# Residue replacements in a minibinder against UPF0434 protein GCM10010515_62090

The surface this binder covers is a mostly greasy patch on the target, UPF0434 protein GCM10010515_62090 from *Streptomyces*. One side is a helical stretch with target residues P6, L7, R9 and I10. Next to it run loops holding target L11, A12, P14 and K17, and a second loop segment from D46 to L52. Hydrophobic side chains dominate, with R9 and K17 adding positive charge and D46 negative charge.

Target sequence: MNPDDPLLRILACPLDKGPLHLLAEEPGGGDALYNPRLRRRYPIVDGIPQLLPSSGEQVTEEEHEELLSRLSADGDPGAPRRGPRTPGATGA

The binder is an 81-residue helical minibinder. Its helix 3 lies against target P6, L7, I10 and I48 through P42, Q45, L46, L49, K52 and M53. Its helix 4 covers the loops through Q67, V70, Y71, D73 and S74, and L78 reaches I10. Between helices 2 and 3, D40 uses its backbone to hydrogen-bond target R9. After helix 3, K58 forms a salt bridge with target D46.

Starting binder sequence: GSISAEELKDVIKKLEKMDSKEEMIKELEKLEKKYKDDKDDPLYQLIKLMLKMLKNEKISQEVVKEQIKVYADSLEALLNQ

In silico complex, binder last:
């Protein structure tokens, strides 16, 4: 799936209905969509996002931190952050 | 014009009641041809995604319907912001 794919603007997580973020070039064959709020990853198979609740996988805290770093580096303005937006401020 | 989220949601609801992939394909192709192919329109691209799933012989009708229902729920959430 292309990072500029307009589908990314409307496909939502089946659990919380929130936005999903593209993970390009995942190990094991292709792209995925990521919910950083619930730490769930949904595979994209043959260009088709697998968005059934049963198709999602939980990721570990370590994987989550790596994925957040990747999403920030890709310039995704909606990418969540691990800490506060400013040093020493409140969380979230 | 372009397809609206309401119109697409209504079509998806019809698909849920259909008994075959062939019927579902015909309905979506009718909608696809009604509007201009716009690669930047997310709703038009959703029609193309649903047709891709229906035409994939490896994906059962039951699974397609379940995934399409997820897409309908996503559109409903957007409409009810």
């Amino acid at each position: 799936m292309n990072p500029d794919d307009p589908l990314l603007r409307i496909l939502a997580c089946p659990l919380d209905k929130g936005p999903l973020h593209l993970l390009a070039e995942e190990p094991g064959g292709g792209d995925a969509l990521y919910n950083p709020r619930l730490r769930r990853r949904y595979p994209i198979v043959d260009g088709i996002p697998q968005l059934l609740p049963s198709s999602g996988e939980q990721v570990t805290e370590e994987e989550h931190e790596e994925l957040l770093s990747r999403l920030s580096a890709d310039g995704d303005p909606g990418a969540p952050r691990r800490g506060p937006r400013t040093p020493g401020a409140t969380g979230a | 014009g372009s397809i609206s989220a309401e119109e697409l949601k209504d079509v998806i609801k019809k698909l849920e009641k259909m008994d075959s992939k062939e019927e579902m394909i015909k309905e979506l192709e009718k909608l696809e041809k009604k509007y201009k192919d716009d690669k930047d329109d997310p709703l038009y691209q959703l029609i193309k995604l649903m047709l891709k799933m229906l035409k994939n012989e490896k994906i059962s009708q039951e699974v397609v319907k379940e995934q399409i229902k997820v897409y309908a729920d996503s559109l409903e959430a957007l409409l009810n912001q």

All structures here, and all gains, losses and ties, are computed estimates rather than measurements. Each step alters the best design so far, called the baseline, and a replacement is carried forward only if the result is predicted to be better.

## 1. D40P and L46W

This step joins D40P, in the loop before helix 3, with L46W, on helix 3. For the binder carrying both, the association with the target is predicted to be disfavored relative to the baseline, which stays unchanged. D40's backbone hydrogen bond to target R9 disappears with proline. L46 packs on target L7 and I10, while W46 keeps only I10, and Q45 also loses L7. Tryptophan's bulk may suit this spot poorly, but the pair does not separate the two effects.

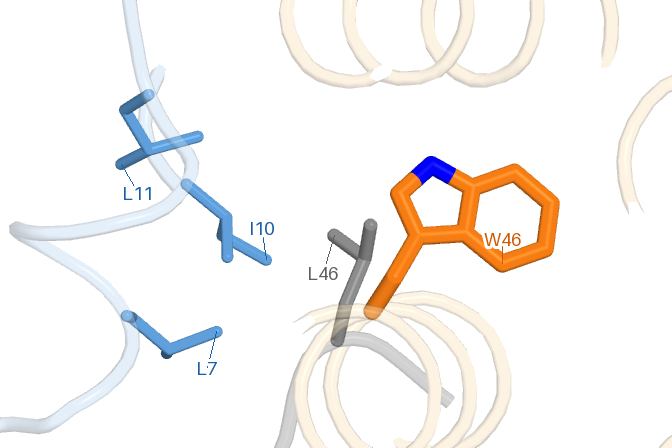
Close-up of L46W, with the old side chain in gray, the new one in orange and target residues L7, I10 and L11 in blue. Here and below, any dashes link polar atoms that lie close in one sampled model; the description keeps to bonds found in a majority of the models.

## 2. E66F

E66 sits on helix 4, at the edge of the interface. Here E66F lowers predicted binding, and E66 is retained. The glutamate only grazes target L52, whereas F66 packs on both L52 and P53. I59 and V63 also pick up contacts, with I48 and L52. More hydrophobic contact therefore does not bring a better prediction, and the contacts do not say why.

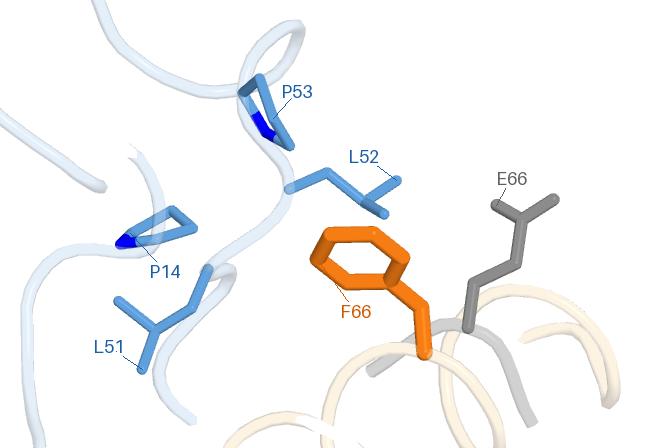
Close-up of E66F near target residues P14, L51, L52 and P53.

## 3. Q45H and D73G

Q45H falls on helix 3 and D73G on helix 4. Computed against the baseline, the pair is flat for binding, so neither replacement is carried forward. H45 packs on target P6 and L7 just as Q45 does. D73 packs on target K17, and G73 scarcely reaches it. Q67 also loses its hydrogen bond to the backbone of L51. A likely reading is that the contact between D73 and K17 contributes little, although a compensating effect from Q45H cannot be excluded.

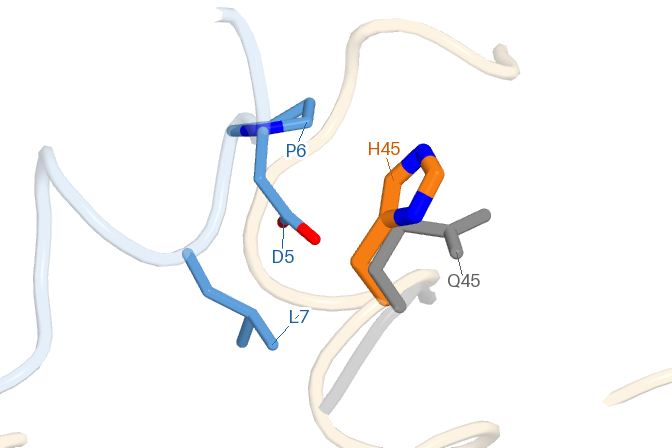
Close-up of Q45H near target residues D5, P6 and L7.

## 4. Y71Q

Y71 lies on helix 4, facing the target's loops. For the binder carrying Y71Q, the association with the target is predicted to be disfavored relative to the baseline, so the tyrosine stays. Y71 packs on target L11 and L51. Q71 gives up both and hydrogen-bonds the backbone of A12 instead, while S74 loses its own bond to that residue. V70 also loses L51, and D40 its bond to R9. The likely reason is that a polar side chain replaces an aromatic one beside two leucines.

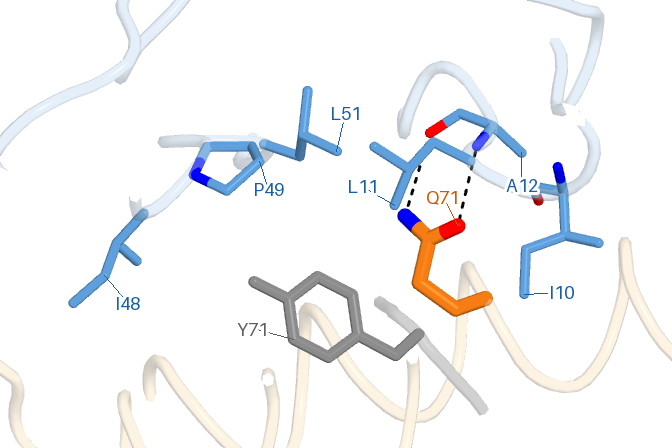
Close-up of Y71Q near target residues I10, L11, A12, I48, P49 and L51.

## 5. S74F

S74 is on helix 4, one turn from Y71. Here S74F raises predicted binding, and it enters the baseline. The serine makes a hydrogen bond to the backbone of target A12. The phenylalanine trades that bond for packing on L11, A12, K17 and L51. There is a price nearby: Q67 loses its hydrogen bond to L51, and V70 its packing on P14 and L51. The broad hydrophobic contact of the larger aromatic side chain probably outweighs these losses.

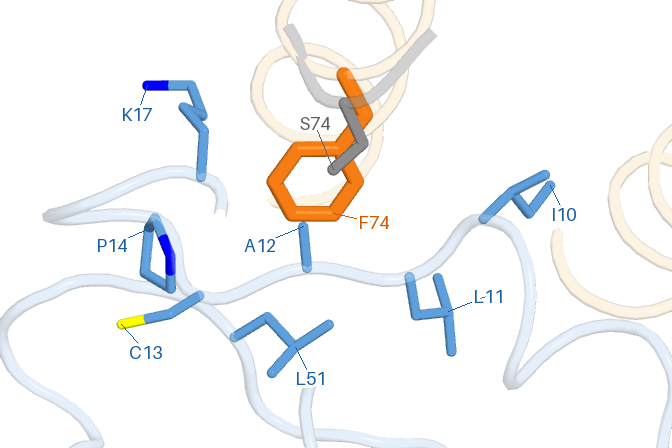
Close-up of S74F near target residues I10, L11, A12, C13, P14, K17 and L51.

## 6. D40G

D40G returns to the loop before helix 3, this time alone. Computed against the baseline, it is flat for binding, and D40 remains. The hydrogen bond to target R9 is present before and after. Since the binder's backbone makes that bond, losing the aspartate side chain need not disturb it, which plausibly accounts for the tie.

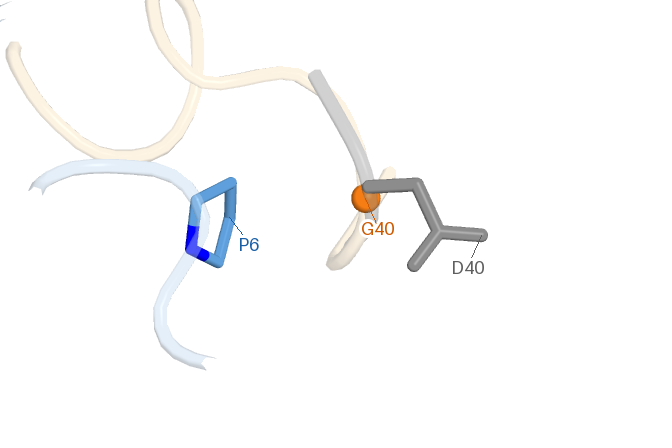
Close-up of D40G near target residue P6.

## 7. E57P

E57 belongs to the loop that follows helix 3. For the binder carrying E57P, the association with the target is predicted to be on par with the baseline, which keeps its glutamate. Neither residue has a lasting contact with the target. The only recorded change is distant, with L78 now packing on target I10. A position this far from the target can plausibly change without much effect.

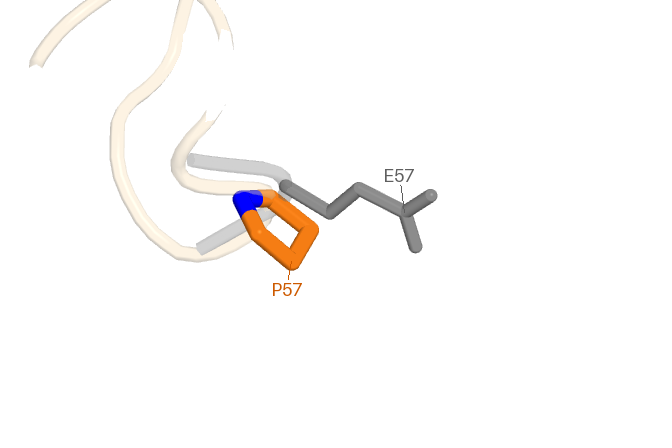
Close-up of E57P, where no target residue is close enough to be drawn.

## 8. K39V

K39 is a loop residue just ahead of D40. Here K39V keeps predicted binding steady, and the lysine is kept. Both side chains make only marginal contact with target P6. Swapping a charged residue for a hydrophobic one probably matters little where so little of it meets the target.

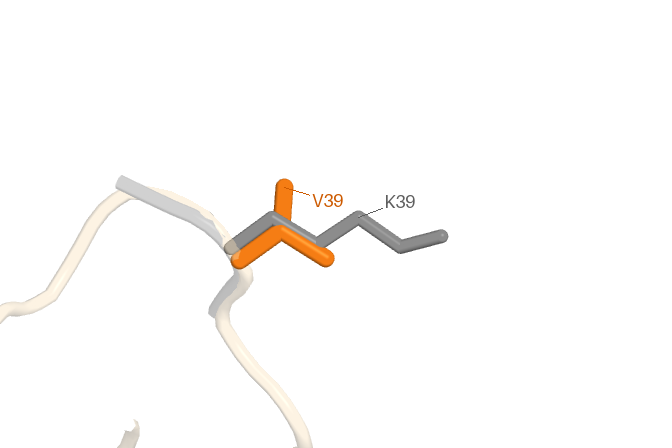
Close-up of K39V, where no target residue is close enough to be drawn.

## 9. P42Y and D73W

P42Y changes the start of helix 3, and D73W changes helix 4 next to F74. Computed against the baseline, the pair is strongly negative for binding, and both are dropped. P42 packs on target P6, R9 and I10, but Y42 loses R9. W73 gains packing on P14 and K17 where D73 only skims K17. Meanwhile F74 loses K17 and L51, and D40 its bond to R9. Bulky W73 may be competing with F74 for space, though the two replacements are not tested apart.

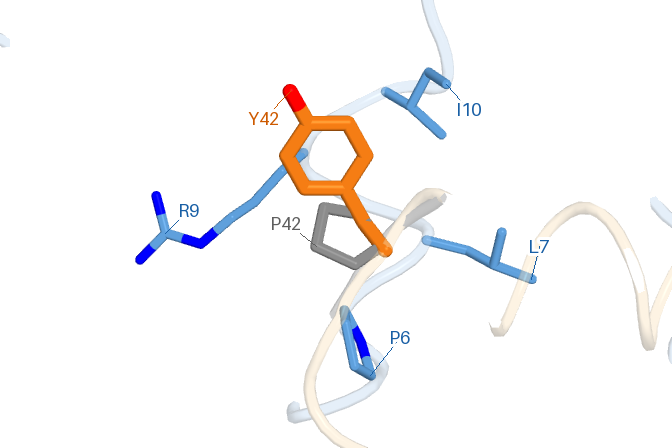
Close-up of P42Y near target residues P6, L7, R9 and I10.

## 10. D40F, L46V and L49V

D40F is in the loop, while L46V and L49V both shorten leucines on helix 3. For the binder carrying all three, the association with the target is predicted to be strongly disfavored relative to the baseline, which stands. F40 lacks the backbone hydrogen bond to R9. V46 packs on target L7 and I10, where L46 has only L7, but V49 keeps L7 and loses I48 and P49. P42 and F74 each drop a contact too. The smaller side chain at 49 may fill the pocket less well; the individual shares remain unknown.

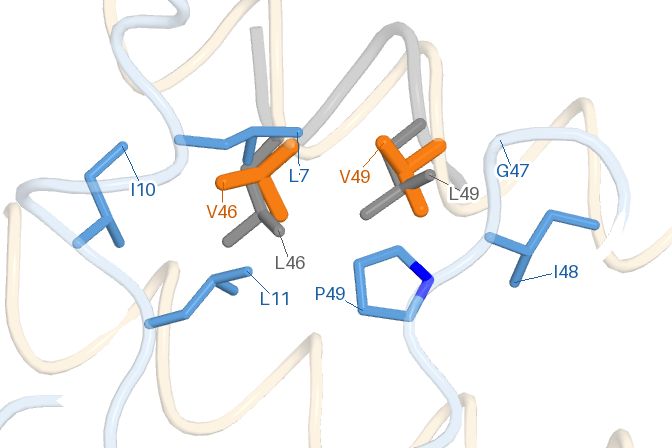
Close-up of L49V and L46V near target residues L7, I10, L11, G47, I48 and P49.

## 11. P42Q and K52R

P42Q and K52R both fall on helix 3, at its start and farther along. Here the pair lowers predicted binding, and the baseline keeps P42 and K52. Q42 still packs on target P6 and I10 but loses R9. R52 still packs on I48 but loses the hydrogen bond that K52 makes to the backbone of D46. Arginine preserves the positive charge, so charge alone does not account for the result. Which replacement costs more is unresolved.

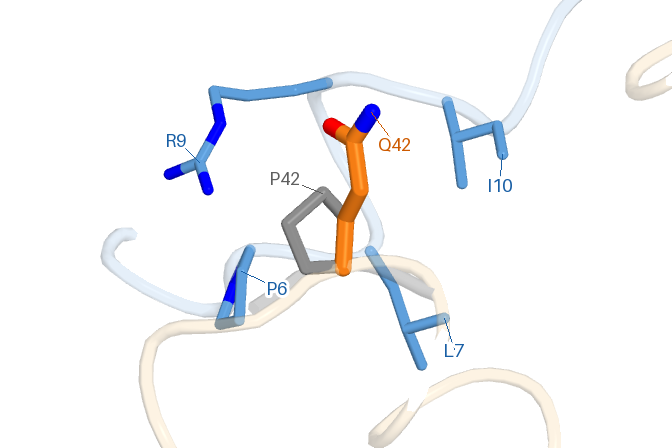
Close-up of P42Q near target residues P6, L7, R9 and I10.

## 12. E22K and F74S

E22K is on helix 2, away from the target, and F74S restores the original serine on helix 4. Computed against the baseline, the pair is negative for binding, and F74 stays. The packing of F74 on L11, A12, K17 and L51 gives way to serine's hydrogen bond to the backbone of A12. The Q67 and V70 contacts lost in step 5 return as well. E22K touches nothing on the target, so the loss of the aromatic side chain is the likelier cause, in keeping with step 5.

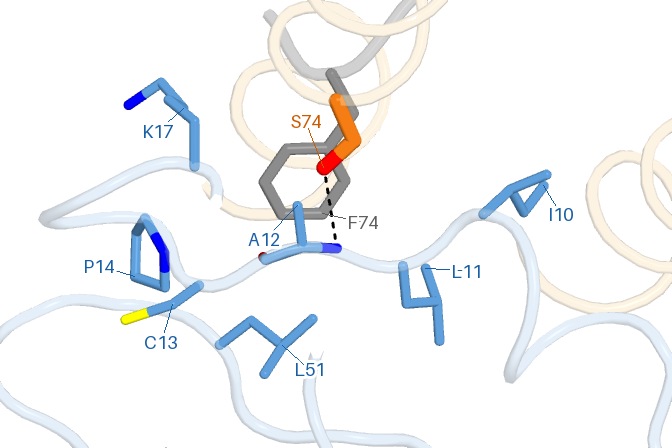
Close-up of F74S near target residues I10, L11, A12, C13, P14, K17 and L51.

## 13. D40I, Q45L and L49A

D40I changes the loop, and Q45L and L49A change helix 3. For the binder carrying the three, the association with the target is predicted to be strongly disfavored relative to the baseline, which is unchanged. In the baseline, D40's backbone bonds R9, Q45 packs on P6 and L7, and L49 packs on L7, I48 and P49. The model of the altered binder gives no trustworthy placement on the target, so its new contacts cannot be read. Shrinking L49 to alanine removes hydrophobic bulk and may contribute, but the blame cannot be divided.

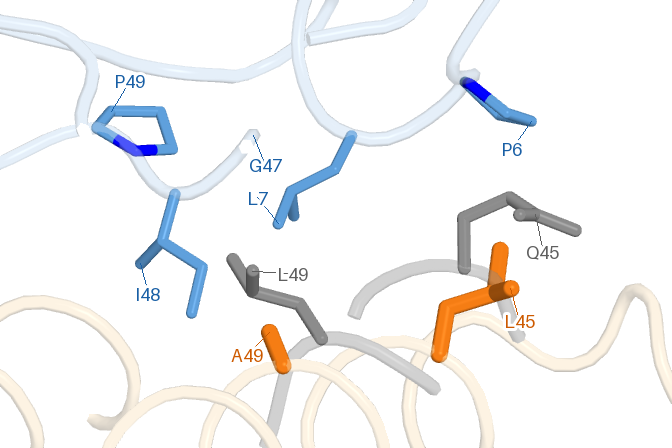
Close-up of L49A and Q45L near target residues P6, L7, G47, I48 and P49.

## 14. Q67H and E76Q

Both Q67H and E76Q are on helix 4, but only position 67 meets the target. Here the pair raises predicted binding, and both replacements join S74F in the baseline. Q67 packs on target L52. H67 keeps that packing and adds a hydrogen bond to the backbone of L51, while D73 regains packing on K17. Residue 76 has no steady contact in either form. Histidine's mix of ring and polar character plausibly suits this spot, but E76Q is not tested separately.

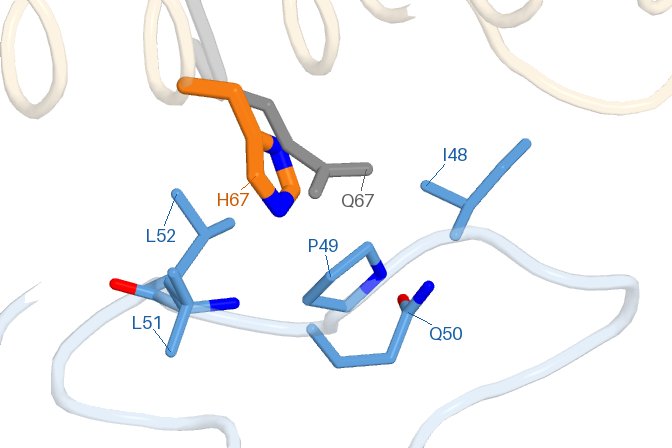
Close-up of Q67H near target residues I48, P49, Q50, L51 and L52.

## 15. M53I

M53 sits on helix 3 against target I48. Computed against the baseline, M53I is flat for binding, and methionine remains for now. Both side chains pack on I48. K52 gains G47, while L49 loses I48 and H67 its hydrogen bond to L51. Exchanging one hydrophobic side chain for another likely preserves what this position supplies.

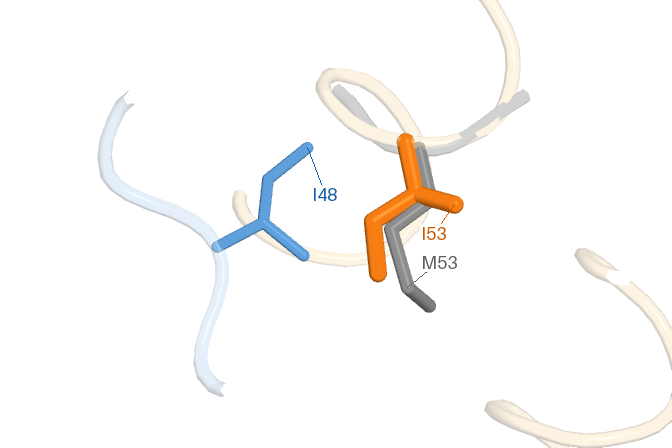
Close-up of M53I near target residue I48.

## 16. K33H, D38E and L78Y

K33H is on helix 2, D38E in the following loop and L78Y near the end of helix 4. For the binder carrying all three, the association with the target is predicted to be disfavored relative to the baseline, and none is kept. Positions 33 and 38 have no steady target contact. L78 just brushes I10, while Y78 packs on it. Elsewhere L46 loses I10, K52 its bond to D46 and Y71 its packing on L11. These losses may offset Y78's gain, but the responsible replacement is not identified.

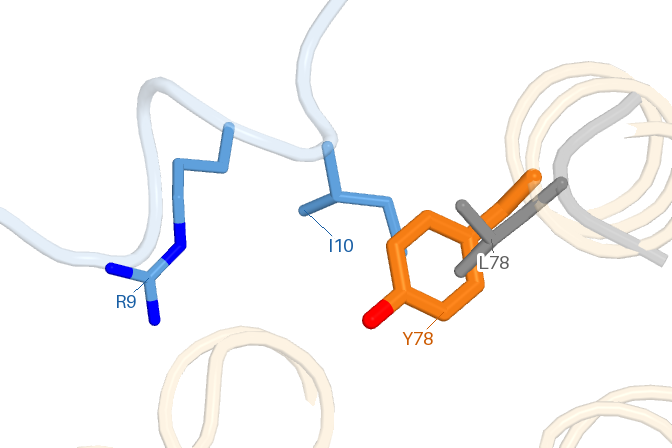
Close-up of L78Y near target residues R9 and I10.

## 17. D10N and D41S

D10N is on helix 1, and D41S is in the loop beside P42. Here the pair strongly lowers predicted binding, leaving the baseline as it is. D10 does not touch the target, and D41 makes only slight contact with P6, which S41 loses. The wider changes are larger: D40 loses its bond to R9, P42 its packing on P6 and K52 its bond to D46, despite gains at N56, I59 and H67. Why two such peripheral replacements should cost so much is not clear from the contacts.

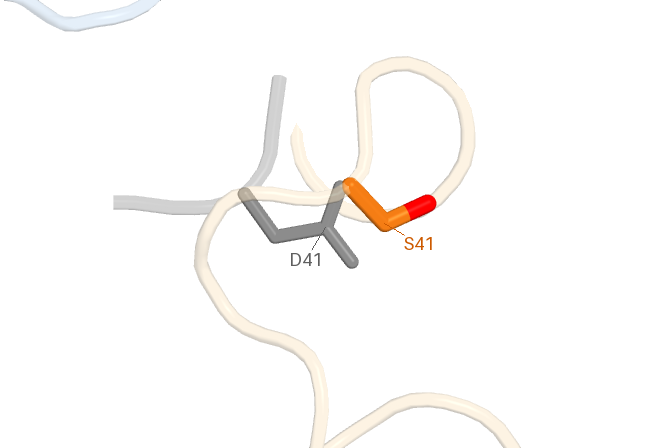
Close-up of D41S, with the old binder laid onto the new pose and no target residue close enough to be drawn.

## 18. D40G

D40G is tried again, now alongside F74, H67 and Q76. Computed against the baseline, it is again flat for binding, and D40 stays. The backbone hydrogen bond to target R9 survives, as in step 6. The same inference holds: the aspartate side chain is not what sustains this contact.

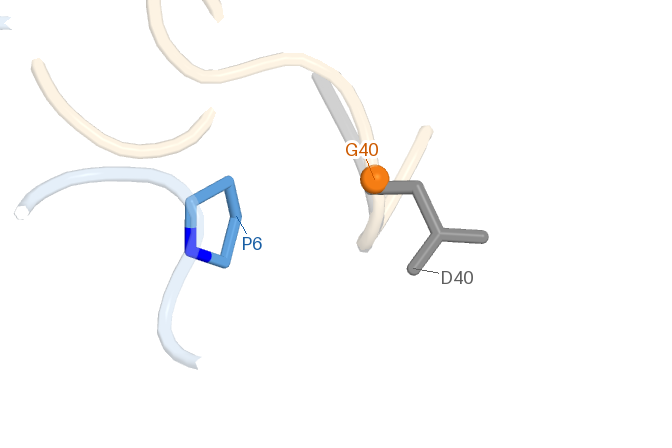
Close-up of D40G near target residue P6.

## 19. E7A, M53I and I68F

E7A is on helix 1, M53I on helix 3 and I68F on helix 4. For the binder carrying all three, the association with the target is predicted to be favored over the baseline, and all three are adopted. I53 packs on I48 as M53 does, and positions 7 and 68 have no steady target contact. L43 gains I10, but L46 loses I10, L49 loses I48 and K52 its bond to D46. The contacts do not explain the improvement. M53I alone ties in step 15 on this same baseline, so the benefit appears to need E7A, I68F or the combination.

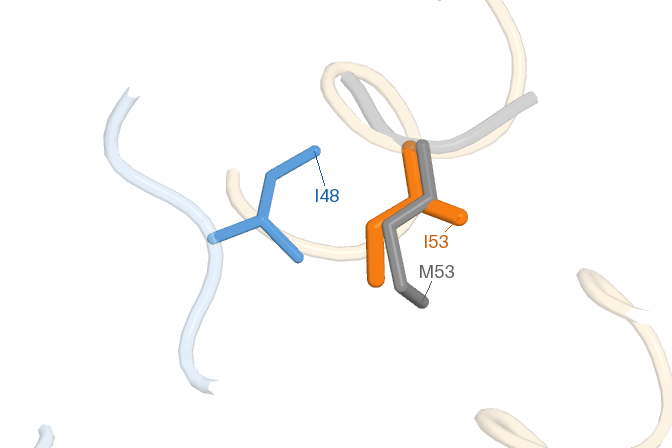
Close-up of M53I near target residue I48.

## The resulting design

The design from step 19 is the best overall, and its predicted binding is far better than that of the starting binder. It carries E7A, M53I, H67 in place of Q67, I68F, S74F and E76Q.

Final binder sequence: GSISAEALKDVIKKLEKMDSKEEMIKELEKLEKKYKDDKDDPLYQLIKLMLKILKNEKISQEVVKEHFKVYADFLQALLNQ

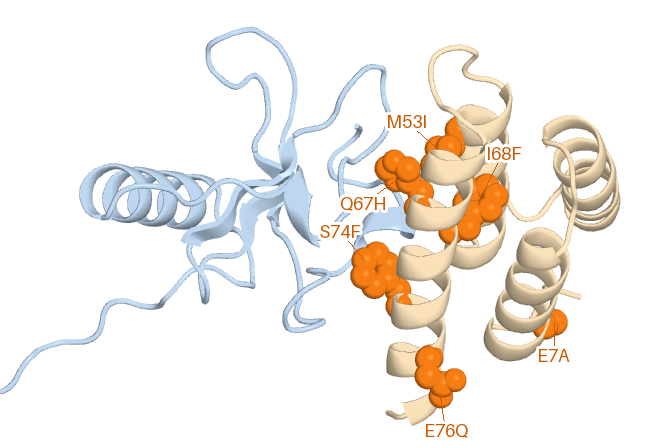
The whole final complex, with the target in pale blue, the binder in pale orange and the side chains that differ from the start as orange spheres.

## What this target wants from a binder

The predictions favor a hydrophobic face on helix 3 and a large aromatic anchor on helix 4. Position 74 gives the clearest lesson: phenylalanine packs across target I10, L11, A12, K17 and L51 in the final model, and serine is predicted to be weaker in both directions of the exchange. Tyrosine at 71 is also favored over glutamine.

On helix 3, leucines at 46 and 49 serve target L7 and its neighbors. Tryptophan or valine at 46, and valine or alanine at 49, appear only in combinations that fare worse, so caution is warranted rather than certainty. The same applies to replacing P42 with tyrosine or glutamine, or K52 with arginine. Position 53 needs a hydrophobic side chain against I48, and methionine and isoleucine do equally well when compared alone.

Position 67 suits histidine, with the reservation that it arrives together with E76Q. At position 40 the backbone matters more than the side chain: glycine is tolerated twice, while proline, phenylalanine and isoleucine occur only in losing combinations. Positions 39 and 57 tolerate the single changes tried.

Extra contact is not a goal in itself. E66F adds packing yet is predicted to be worse, and tryptophan at 73 belongs to a pair that fares far worse as F74 loses contacts. The predictions favor protecting the established hydrophobic packing, above all around F74, before adding bulk beside it.